Nanobody design against the Oleiagrimonas DUF4426 domain-containing protein

Target, the DUF4426 domain-containing protein from Oleiagrimonas: MRSTRFRVAFGLIAGCLLSTAALAGNGVWTQGDLQIRYNALPATALPASSAQQLGVKHDSHQGLLNILVTRGKDGAETSLPADIQARAMTEAGSPVRIRVREVKDDNGISYLGVFTIRHSGTLRFDLDVTPRGAASQHIQFQHAFVVD

Starting nanobody (VHH), numbered sequentially along the chain: QVQLQESGGGLVAAGGSLRLSCAASGNTAFIYIMGWYRQAPGKERELVASISRFGSTKYADSVKGRFTISRDNAKNTVYLAMASLKPEDTAVYYCAASNLWLLLSWSGLTEDYAYWGQGTQVTVSS

Predicted structure:
């Protein structure tokens, strides 16, 4: 019988339970008024014009990881800068390097991770997100990719 | 999946006012931009107004000063308050939402929006 630690580890290390579905590459991690939103997608899921503006190849072998950190509630939400380390691993245990950069505009700050998808399959992501003025958060999720 | 449901359209006399509502449901956590587009018969669909999750707005020049877009993030609802309506404002009004999370420049192109409502008719009589 597997030990359930959800109730014991409350508040220390928060897995994103809402977004751990095998086919979903997105989720929201929340503690108080701090929220971390993450989304993994192939670059072909963007419109071609958006990929061009980001300077990314519009190609099924290019993967994107989008991370947005916010604080606040009900229309007073603002984005926060964060230190982000992101890693992924294939089902076979091979590491996938993710290069993360800041994306900033008039509205605030988000983060874009870029990685290569060599073969169709599921990647497991490990994120360490340290919002400015807050403790580091560890987030794990999976996403399945299809490439040609 | 995200579903968008418009309401508040109808017939109104020139100079009158209407308030459109668009409620989003489903997986709304990744909606960044919501907006209103309109299409008159024989014309291309055009941006009316858009609003980001953080309250940044854009307006078509033809509606500036007369229309106000607003957003209630807790209800996942966007509103268009339309005042000083003119016969030229007669169109089907569509709610749209982007599934792009990235804080990119918003072009207003219809291809930037992944989700669309069914539309609501606004008719302004002269």
């Amino acid at each position: 019988m597997r030990s359930t630690r959800f109730r014991v580890a409350f508040g220390l290390i928060a897995g994103c339970l809402l977004s751990t579905a095998a086919l979903a590459g997105n989720g929201v991690w929340t503690q108080g008024d701090l929220q971390i939103r993450y989304n993994a997608l192939p670059a072909t899921a963007l419109p071609a014009s958006s990929a061009q503006q980001l300077g990314v190849k519009h190609d099924s072998h290019q993967g994107l990881l989008n991370i947005l950190v916010t604080r606040g509630k009900d229309g007073a939400e603002t984005s926060l800068p964060a230190d982000i380390q992101a890693r992924a691993m294939t089902e076979a245990g091979s590491p996938v390097r993710i290069r993360v950069r800041e994306v900033k505009d008039d509205n605030g700050i988000s983060y874009l991770g870029v990685f290569t998808i060599r073969h169709s399959g599921t990647l497991r992501f490990d994120l360490d997100v340290t919002p400015r003025g807050a403790a580091s958060q560890h987030i794990q999720f999976q996403h399945a990719f299809v490439v040609d | 999946q995200v579903q968008l449901q418009e309401s508040g359209g109808g017939l109104v006399a020139a100079g009158g006012s209407l308030r459109l509502s668009c409620a989003a449901s489903g997986n709304t956590a990744f909606i960044y931009i919501m907006g209103w587009y309109r299409q008159a018969p024989g014309k291309e669909r055009e941006l009316v107004a858009s609003i980001s999750r953080f309250g940044s707005t854009k307006y078509a020049d033809s509606v500036k000063g007369r229309f106000t877009i607003s957003r209630d993030n807790a209800k996942n609802t966007v509103y268009l308050a339309m005042a000083s309506l003119k016969p030229e404002d007669t169109a089907v009004y569509y709610c749209a939402a982007s599934n792009l999370w990235l804080l990119l420049s918003w072009s207003g192109l219809t291809e930037d929006y992944a989700y669309w409502g069914q539309g609501t008719q606004v008719t302004v009589s002269s």

All structures and binding effects described here were predicted by computation, and none was measured.

Round 1. A29I+S52Y+L102F scored below the starting design, which remained the baseline. The binder's Ala29 (CDR1) and Ser52 (CDR2) had only grazed the target, while Leu102 (CDR3) had packed against the target's Asn66 and Leu112 and made a backbone hydrogen bond to Asn66. With all three enlarged, the complex could not be modelled reliably. Crowding was plausible, but no single substitution could be blamed.

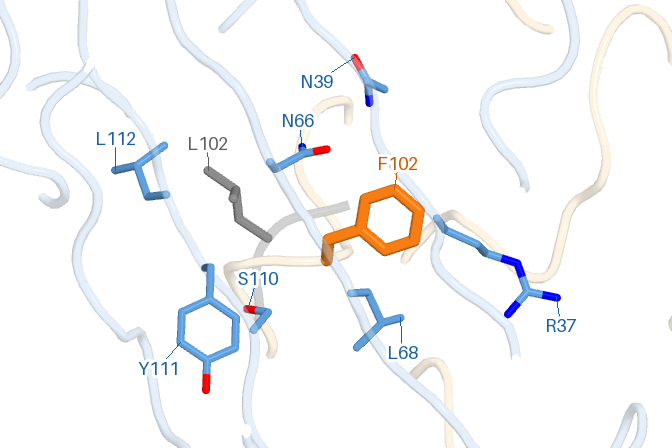
L102F near the target's Asn66, Leu68 and Leu112, with the old side chain gray, the new one orange and target residues blue. Only one of the repeated predictions is pictured each time, with dashes for its possible hydrogen bonds; the description keeps to bonds found in a majority of the models.

Round 2. W101F, in CDR3, scored above the baseline and replaced it. Phe101 lay against the same target strand residues as the tryptophan had: Arg37, Asn66 and Leu68. Elsewhere, the binder's Leu100 reached the target's Leu41, its Ala74 met the target's Asp74, and its Asp112 hydrogen-bonded to the target's Ser50. The smaller ring may have let the nanobody settle closer while still covering this patch.

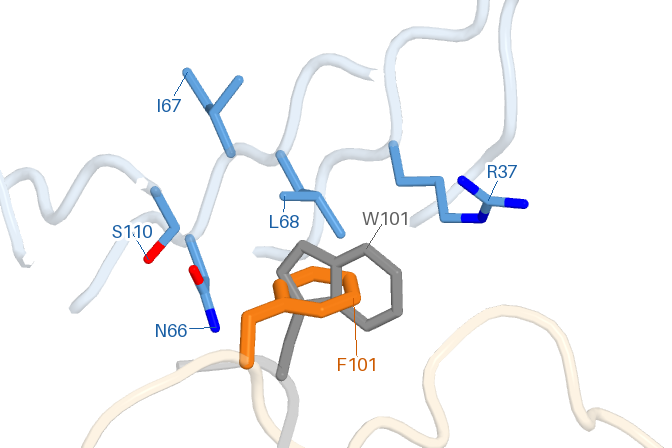
W101F beside the target's Arg37, Asn66 and Leu68.

Round 3. L100F scored level with the baseline and was not kept. Leu100, in CDR3, had rested on the target's Leu41 and Leu46, and phenylalanine added the helix residue Ala45. Either side chain suited this nonpolar patch, and the extra contact brought no evident benefit.

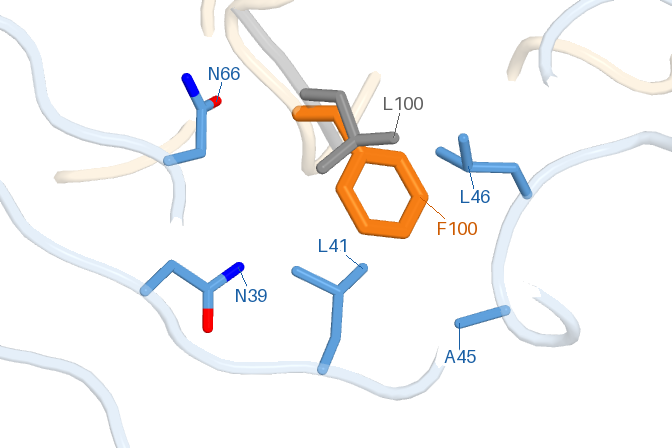
L100F with the target's Leu41, Ala45 and Leu46.

Round 4. With S56N+L100F the score was again about the same, so the baseline stood. In CDR2, Ser56 had touched and hydrogen-bonded to the target's Asn107. Asn56 bonded to the backbone of neighbouring Asp106 instead, and the binder's Ser52 took over at Asn107. Phe100 kept the target's Leu41 and Leu46 and also reached Asn66. The polar contacts seemed to have been rearranged with little net effect.

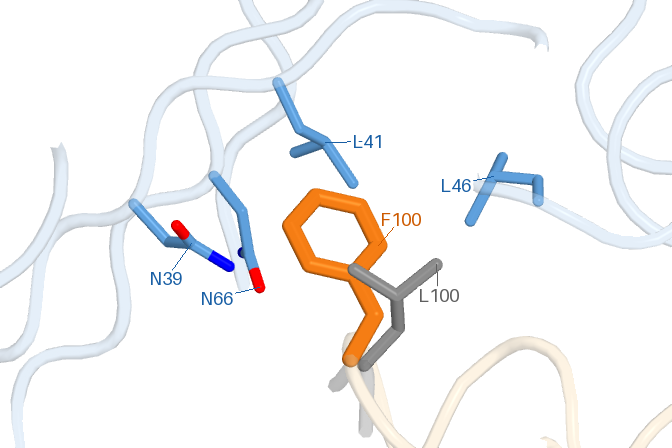
L100F with the target's Leu41, Leu46 and Asn66.

Round 5. F101Y scored below the baseline and was dropped. The ring still packed against the target's Arg37, Asn66 and Leu68, but hydrogen bonds disappeared between the binder's Ala29 backbone and the target's Arg37, and between the binder's Asp112 and the target's Ser50. Since both tyrosine and tryptophan trailed phenylalanine, the site probably preferred a compact ring without a polar group.

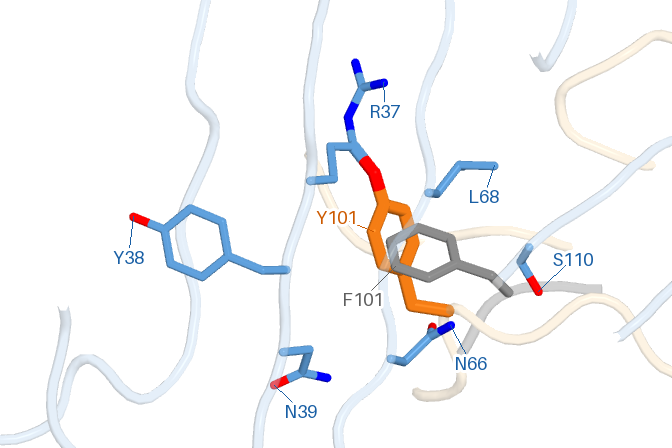
F101Y among the target's Arg37, Asn66 and Leu68.

Round 6. L100Y scored neither above nor below the baseline and was set aside. Tyr100 stayed on the target's Leu46, left Leu41 and hydrogen-bonded to Ser50, which lost its bond to the binder's Asp112. One partner for the serine had apparently just replaced another.

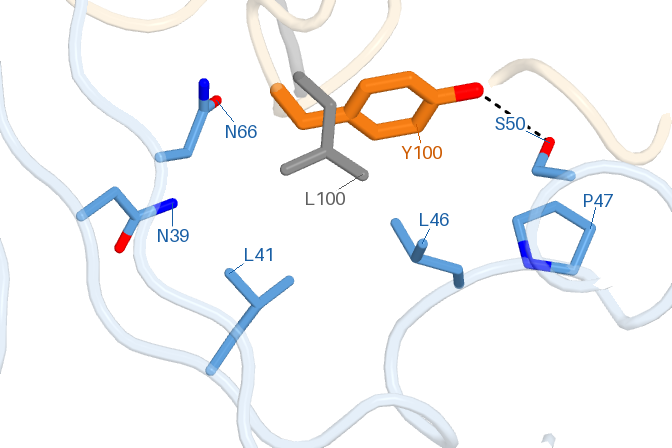
L100Y near the target's Leu41, Leu46 and Ser50.

Round 7. F54G+S56N+S105D scored far above the baseline, and all three substitutions were carried forward. Phe54, in CDR2, had covered a broad target surface including Leu68, Thr70, Glu77 and Asn107, whereas glycine only brushed the Gly75 to Glu77 loop. Asn56 traded the target's Asn107 for the Asp106 backbone. The binder's position 105, in CDR3, had lacked a steady partner and now made a backbone hydrogen bond to the target's Ser50. The pose shifted: the binder's Phe30 backbone bonded to the target's Arg37, and its Tyr32 packed against Arg37 and Thr70. Losses included the salt bridge from the binder's Arg53 to the target's Glu77. Removing the bulky ring may have made room for CDR1, though the substitutions' separate contributions were unknown.

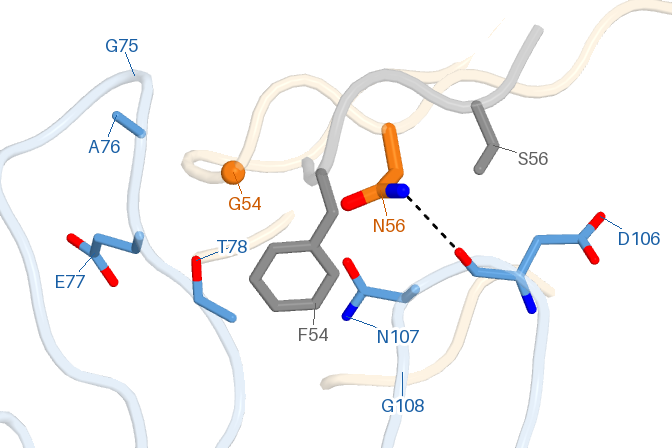
F54G+S56N beside the target's Gly75, Ala76, Glu77, Asp106 and Asn107.

Round 8. L102W, in CDR3, scored on a par with the new baseline and was not adopted. Leucine had touched the target's Leu54, and tryptophan extended to Asn66 and Leu112 as well, while the binder's Tyr32 lost contact with the target's Asn107. There was evidently room for a large ring, but no clear reward for it.

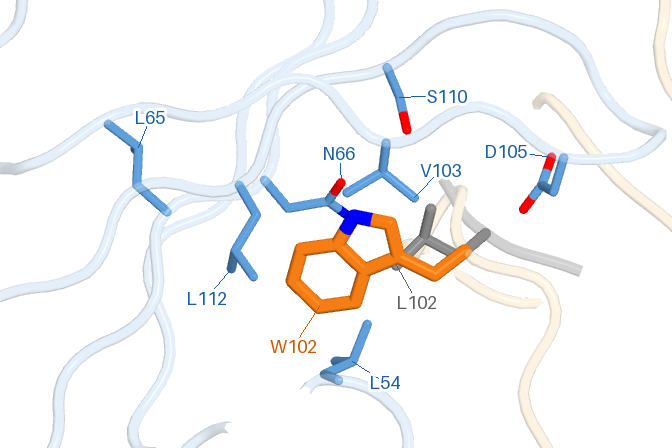
L102W with the target's Leu54, Asn66 and Leu112.

Round 9. The CDR3 pair L100F+Y113G scored above the baseline and took its place. Phe100 added the target's Ala45 to Leu41 and Leu46. The binder's Tyr113 had packed against the target's Leu41, Pro42 and Ala45 and hydrogen-bonded to His143, while glycine scarcely reached Ala45. In exchange, the binder's Thr110 bonded to the Ala45 backbone, its Asp112 packed against Ala45, and its Leu102 met the target's Asp105. L100F had been neutral earlier, which hinted that removing the tyrosine helped the loop settle, but Y113G was never tested alone.

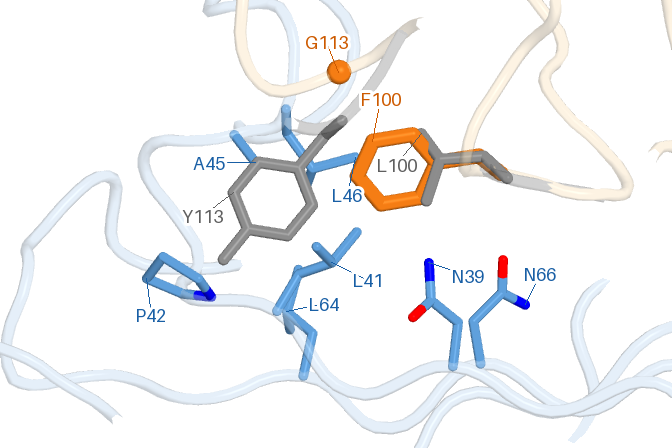
L100F+Y113G near the target's Leu41, Pro42, Ala45 and Leu46.

Round 10. A29I, in CDR1, scored far below the baseline and was discarded. Ala29 had made a backbone hydrogen bond to the target's Arg37, but isoleucine found no lasting contact and the pose moved. The binder's Phe30 lost its own bond to Arg37 and left the target's Asn26 and Gly27 for Glu77. New contacts from the binder's Ile31 and Ser52 did not compensate. The larger, branched side chain probably disturbed the way CDR1 lay along the target strand.

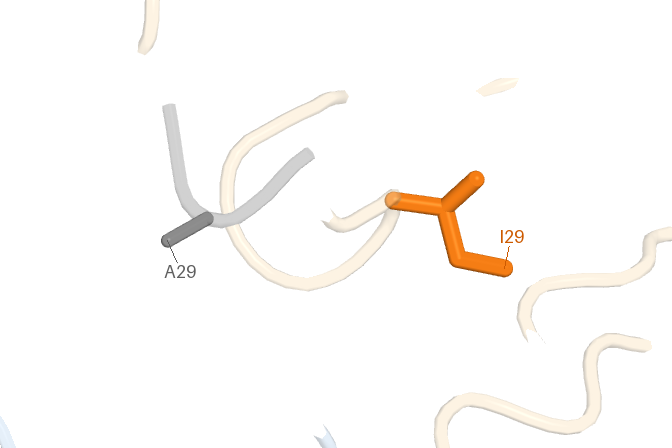
A29I, with the old binder laid onto the new pose and no target residue near enough to be drawn.

Round 11. Y32Q, also in CDR1, scored well below the baseline and was not kept. Tyr32 had spanned the target's Arg37, Leu68, Thr70 and Glu77, of which glutamine retained only Leu68. The binder's Phe30 also lost the target's Arg37 and Asn39, and its Arg53 lost its packing against the target's Asp74. A flexible amide apparently could not replace the broad aromatic face.

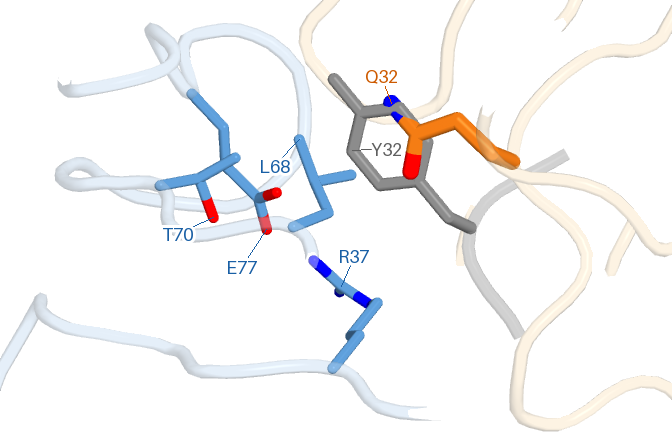
Y32Q with the target's Arg37, Leu68, Thr70 and Glu77.

Round 12. Y32N+F100N fell far below the baseline in score and was dropped. It removed the CDR1 ring that covered the target's Arg37 and Leu68 and the CDR3 ring on Leu41, Ala45 and Leu46, and no dependable pose emerged. Small polar side chains were likely poor replacements for this packing, although the loss could not be divided between them.

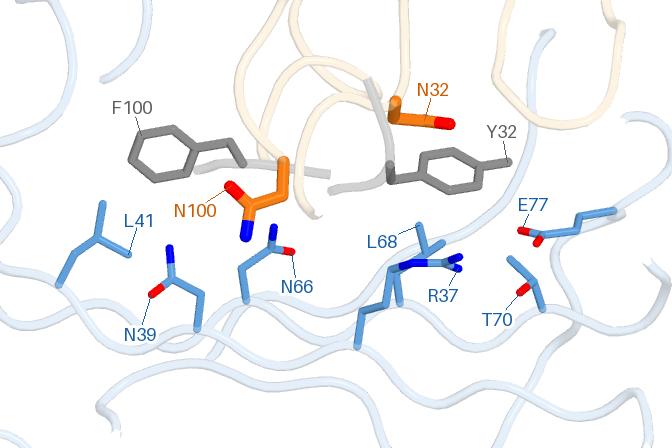
Y32N+F100N near the target's Arg37, Leu41, Leu68 and Thr70.

Round 13. For F30S+G54L the score was far below the baseline, which stood. Phe30, in CDR1, had packed against the target's Asn26, Gly27 and Asn39 and bonded through its backbone to Arg37. Serine kept only Gly27. In CDR2, Leu54 packed against the target's Glu77, which glycine had only brushed, and the binder's Arg53 regained its salt bridge there. However, the binder's Ala29 and Tyr32 both lost Arg37, and Tyr32 lost Thr70. Either the missing ring or the renewed bulk at 54 could have dislodged CDR1.

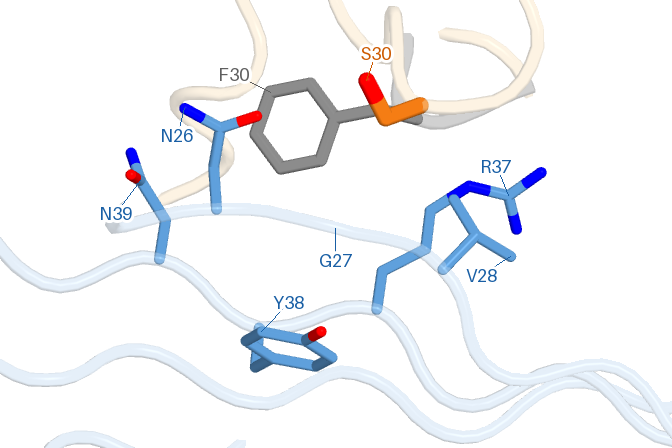
F30S beside the target's Asn26, Gly27, Arg37 and Asn39.

Round 14. K58Y+L104E scored far below the baseline and was abandoned. The binder's Lys58 (CDR2) had no stable target contact and its Leu104 (CDR3) only skimmed the target's Gln53 and Asp105, yet the variant gave no reliable complex. Those sparse contacts did not explain the result. Repulsion between the new glutamate and the target's Asp105 and Asp106 was one possibility.

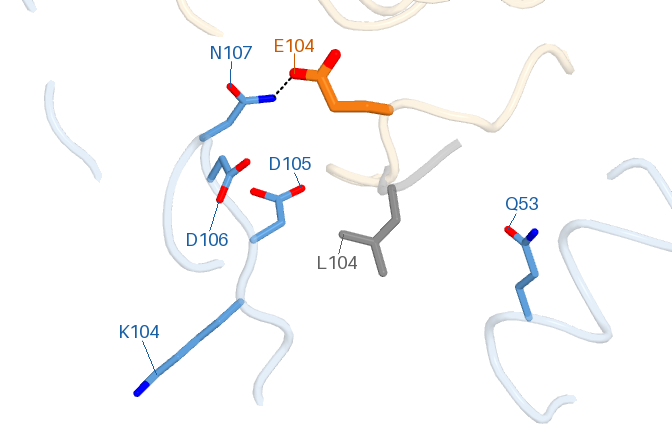
L104E near the target's Gln53, Asp105 and Asp106.

Round 15. L102R, in CDR3, scored far below the baseline and was not carried forward. Arginine preserved leucine's packing against the target's Asp105 and added a salt bridge to it. Meanwhile the binder's Tyr32 lost the target's Glu77, and its Arg53 lost both its packing against Asp74 and its backbone hydrogen bond with Ala76. Given that tryptophan had been tolerated on an earlier baseline, charge seemed a likelier cause than size alone.

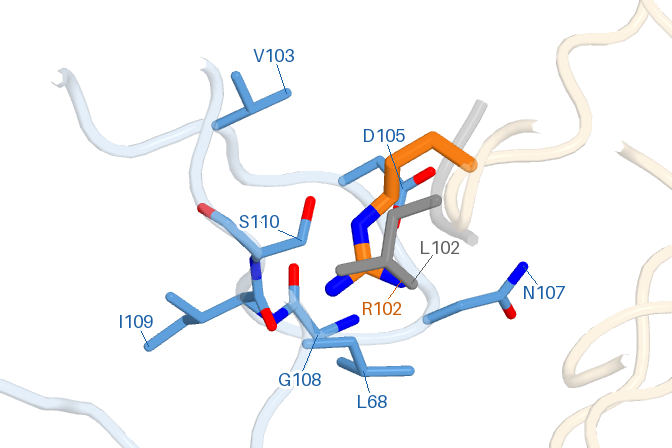
L102R with the target's Val103, Asp105 and Ser110.

Round 16. A29F+D105S scored far below the baseline and was discarded. In CDR1, Phe29 kept the backbone hydrogen bond to the target's Arg37, and in CDR3, Ser105 stayed only marginally in touch with the target, as aspartate had. The binder's Lys58 gained a salt bridge to the target's Asp106, but its Phe30 lost the bond to Arg37, and its Arg53 lost contacts with the target's Asp74 and Ala76. Bulk at 29 may again have unsettled CDR1, though the loss of the aspartate could also have contributed.

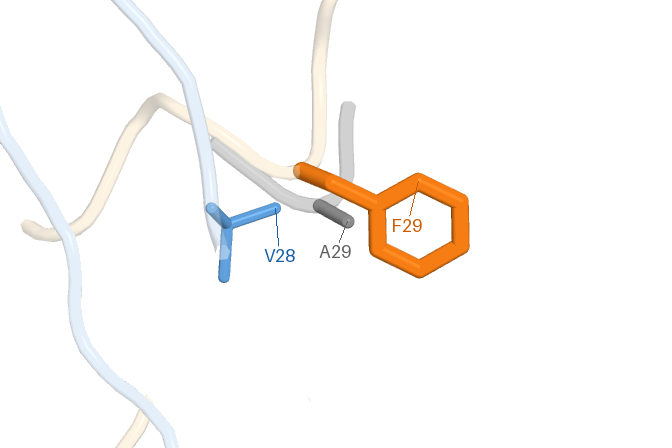
A29F beside the target's Val28.

The best design was the round 9 baseline, carrying F54G+S56N+L100F+W101F+S105D+Y113G. It scored far above the starting nanobody, and its interface was predicted with confidence.

Final sequence: QVQLQESGGGLVAAGGSLRLSCAASGNTAFIYIMGWYRQAPGKERELVASISRGGNTKYADSVKGRFTISRDNAKNTVYLAMASLKPEDTAVYYCAASNFFLLLDWSGLTEDGAYWGQGTQVTVSS

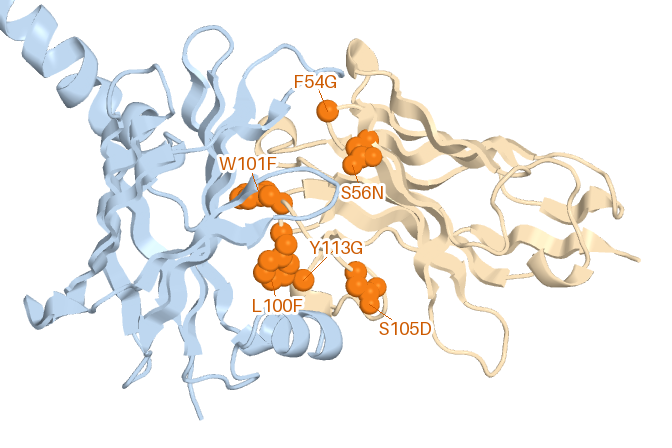
The final complex, with the target pale blue, the binder pale orange and side chains that differ from the start as orange spheres.

For this target, the predictions favored aromatic side chains laid across the strands around Arg37, Asn66 and Leu68. The binder's position 101 did best with phenylalanine, and 32 with tyrosine. Phe30 covered the target's Asn26, Gly27 and Asn39, and together with a small Ala29 it held Arg37 through backbone hydrogen bonds. Position 100, on the target's Leu41 and Leu46 patch, accepted leucine, phenylalanine or tyrosine, and 102 accepted leucine or tryptophan.

Polar contacts lined the edges of the final model. The binder's Arg53 and framework Arg71 formed salt bridges with the target's Asp74, and its Asn56 hydrogen-bonded to the target's Asp106 and Asn107. Glycine at binder positions 54 and 113, like aspartate at 105, was favored as part of combined substitutions.

The predictions argued against enlarging the binder's Ala29, replacing its interface rings with small polar residues, adding a hydroxyl at 101 or placing arginine at 102. A new local contact was a poor guide to predicted binding when it cost the hold on the target's Arg37 or its Asp74 to Glu77 loop.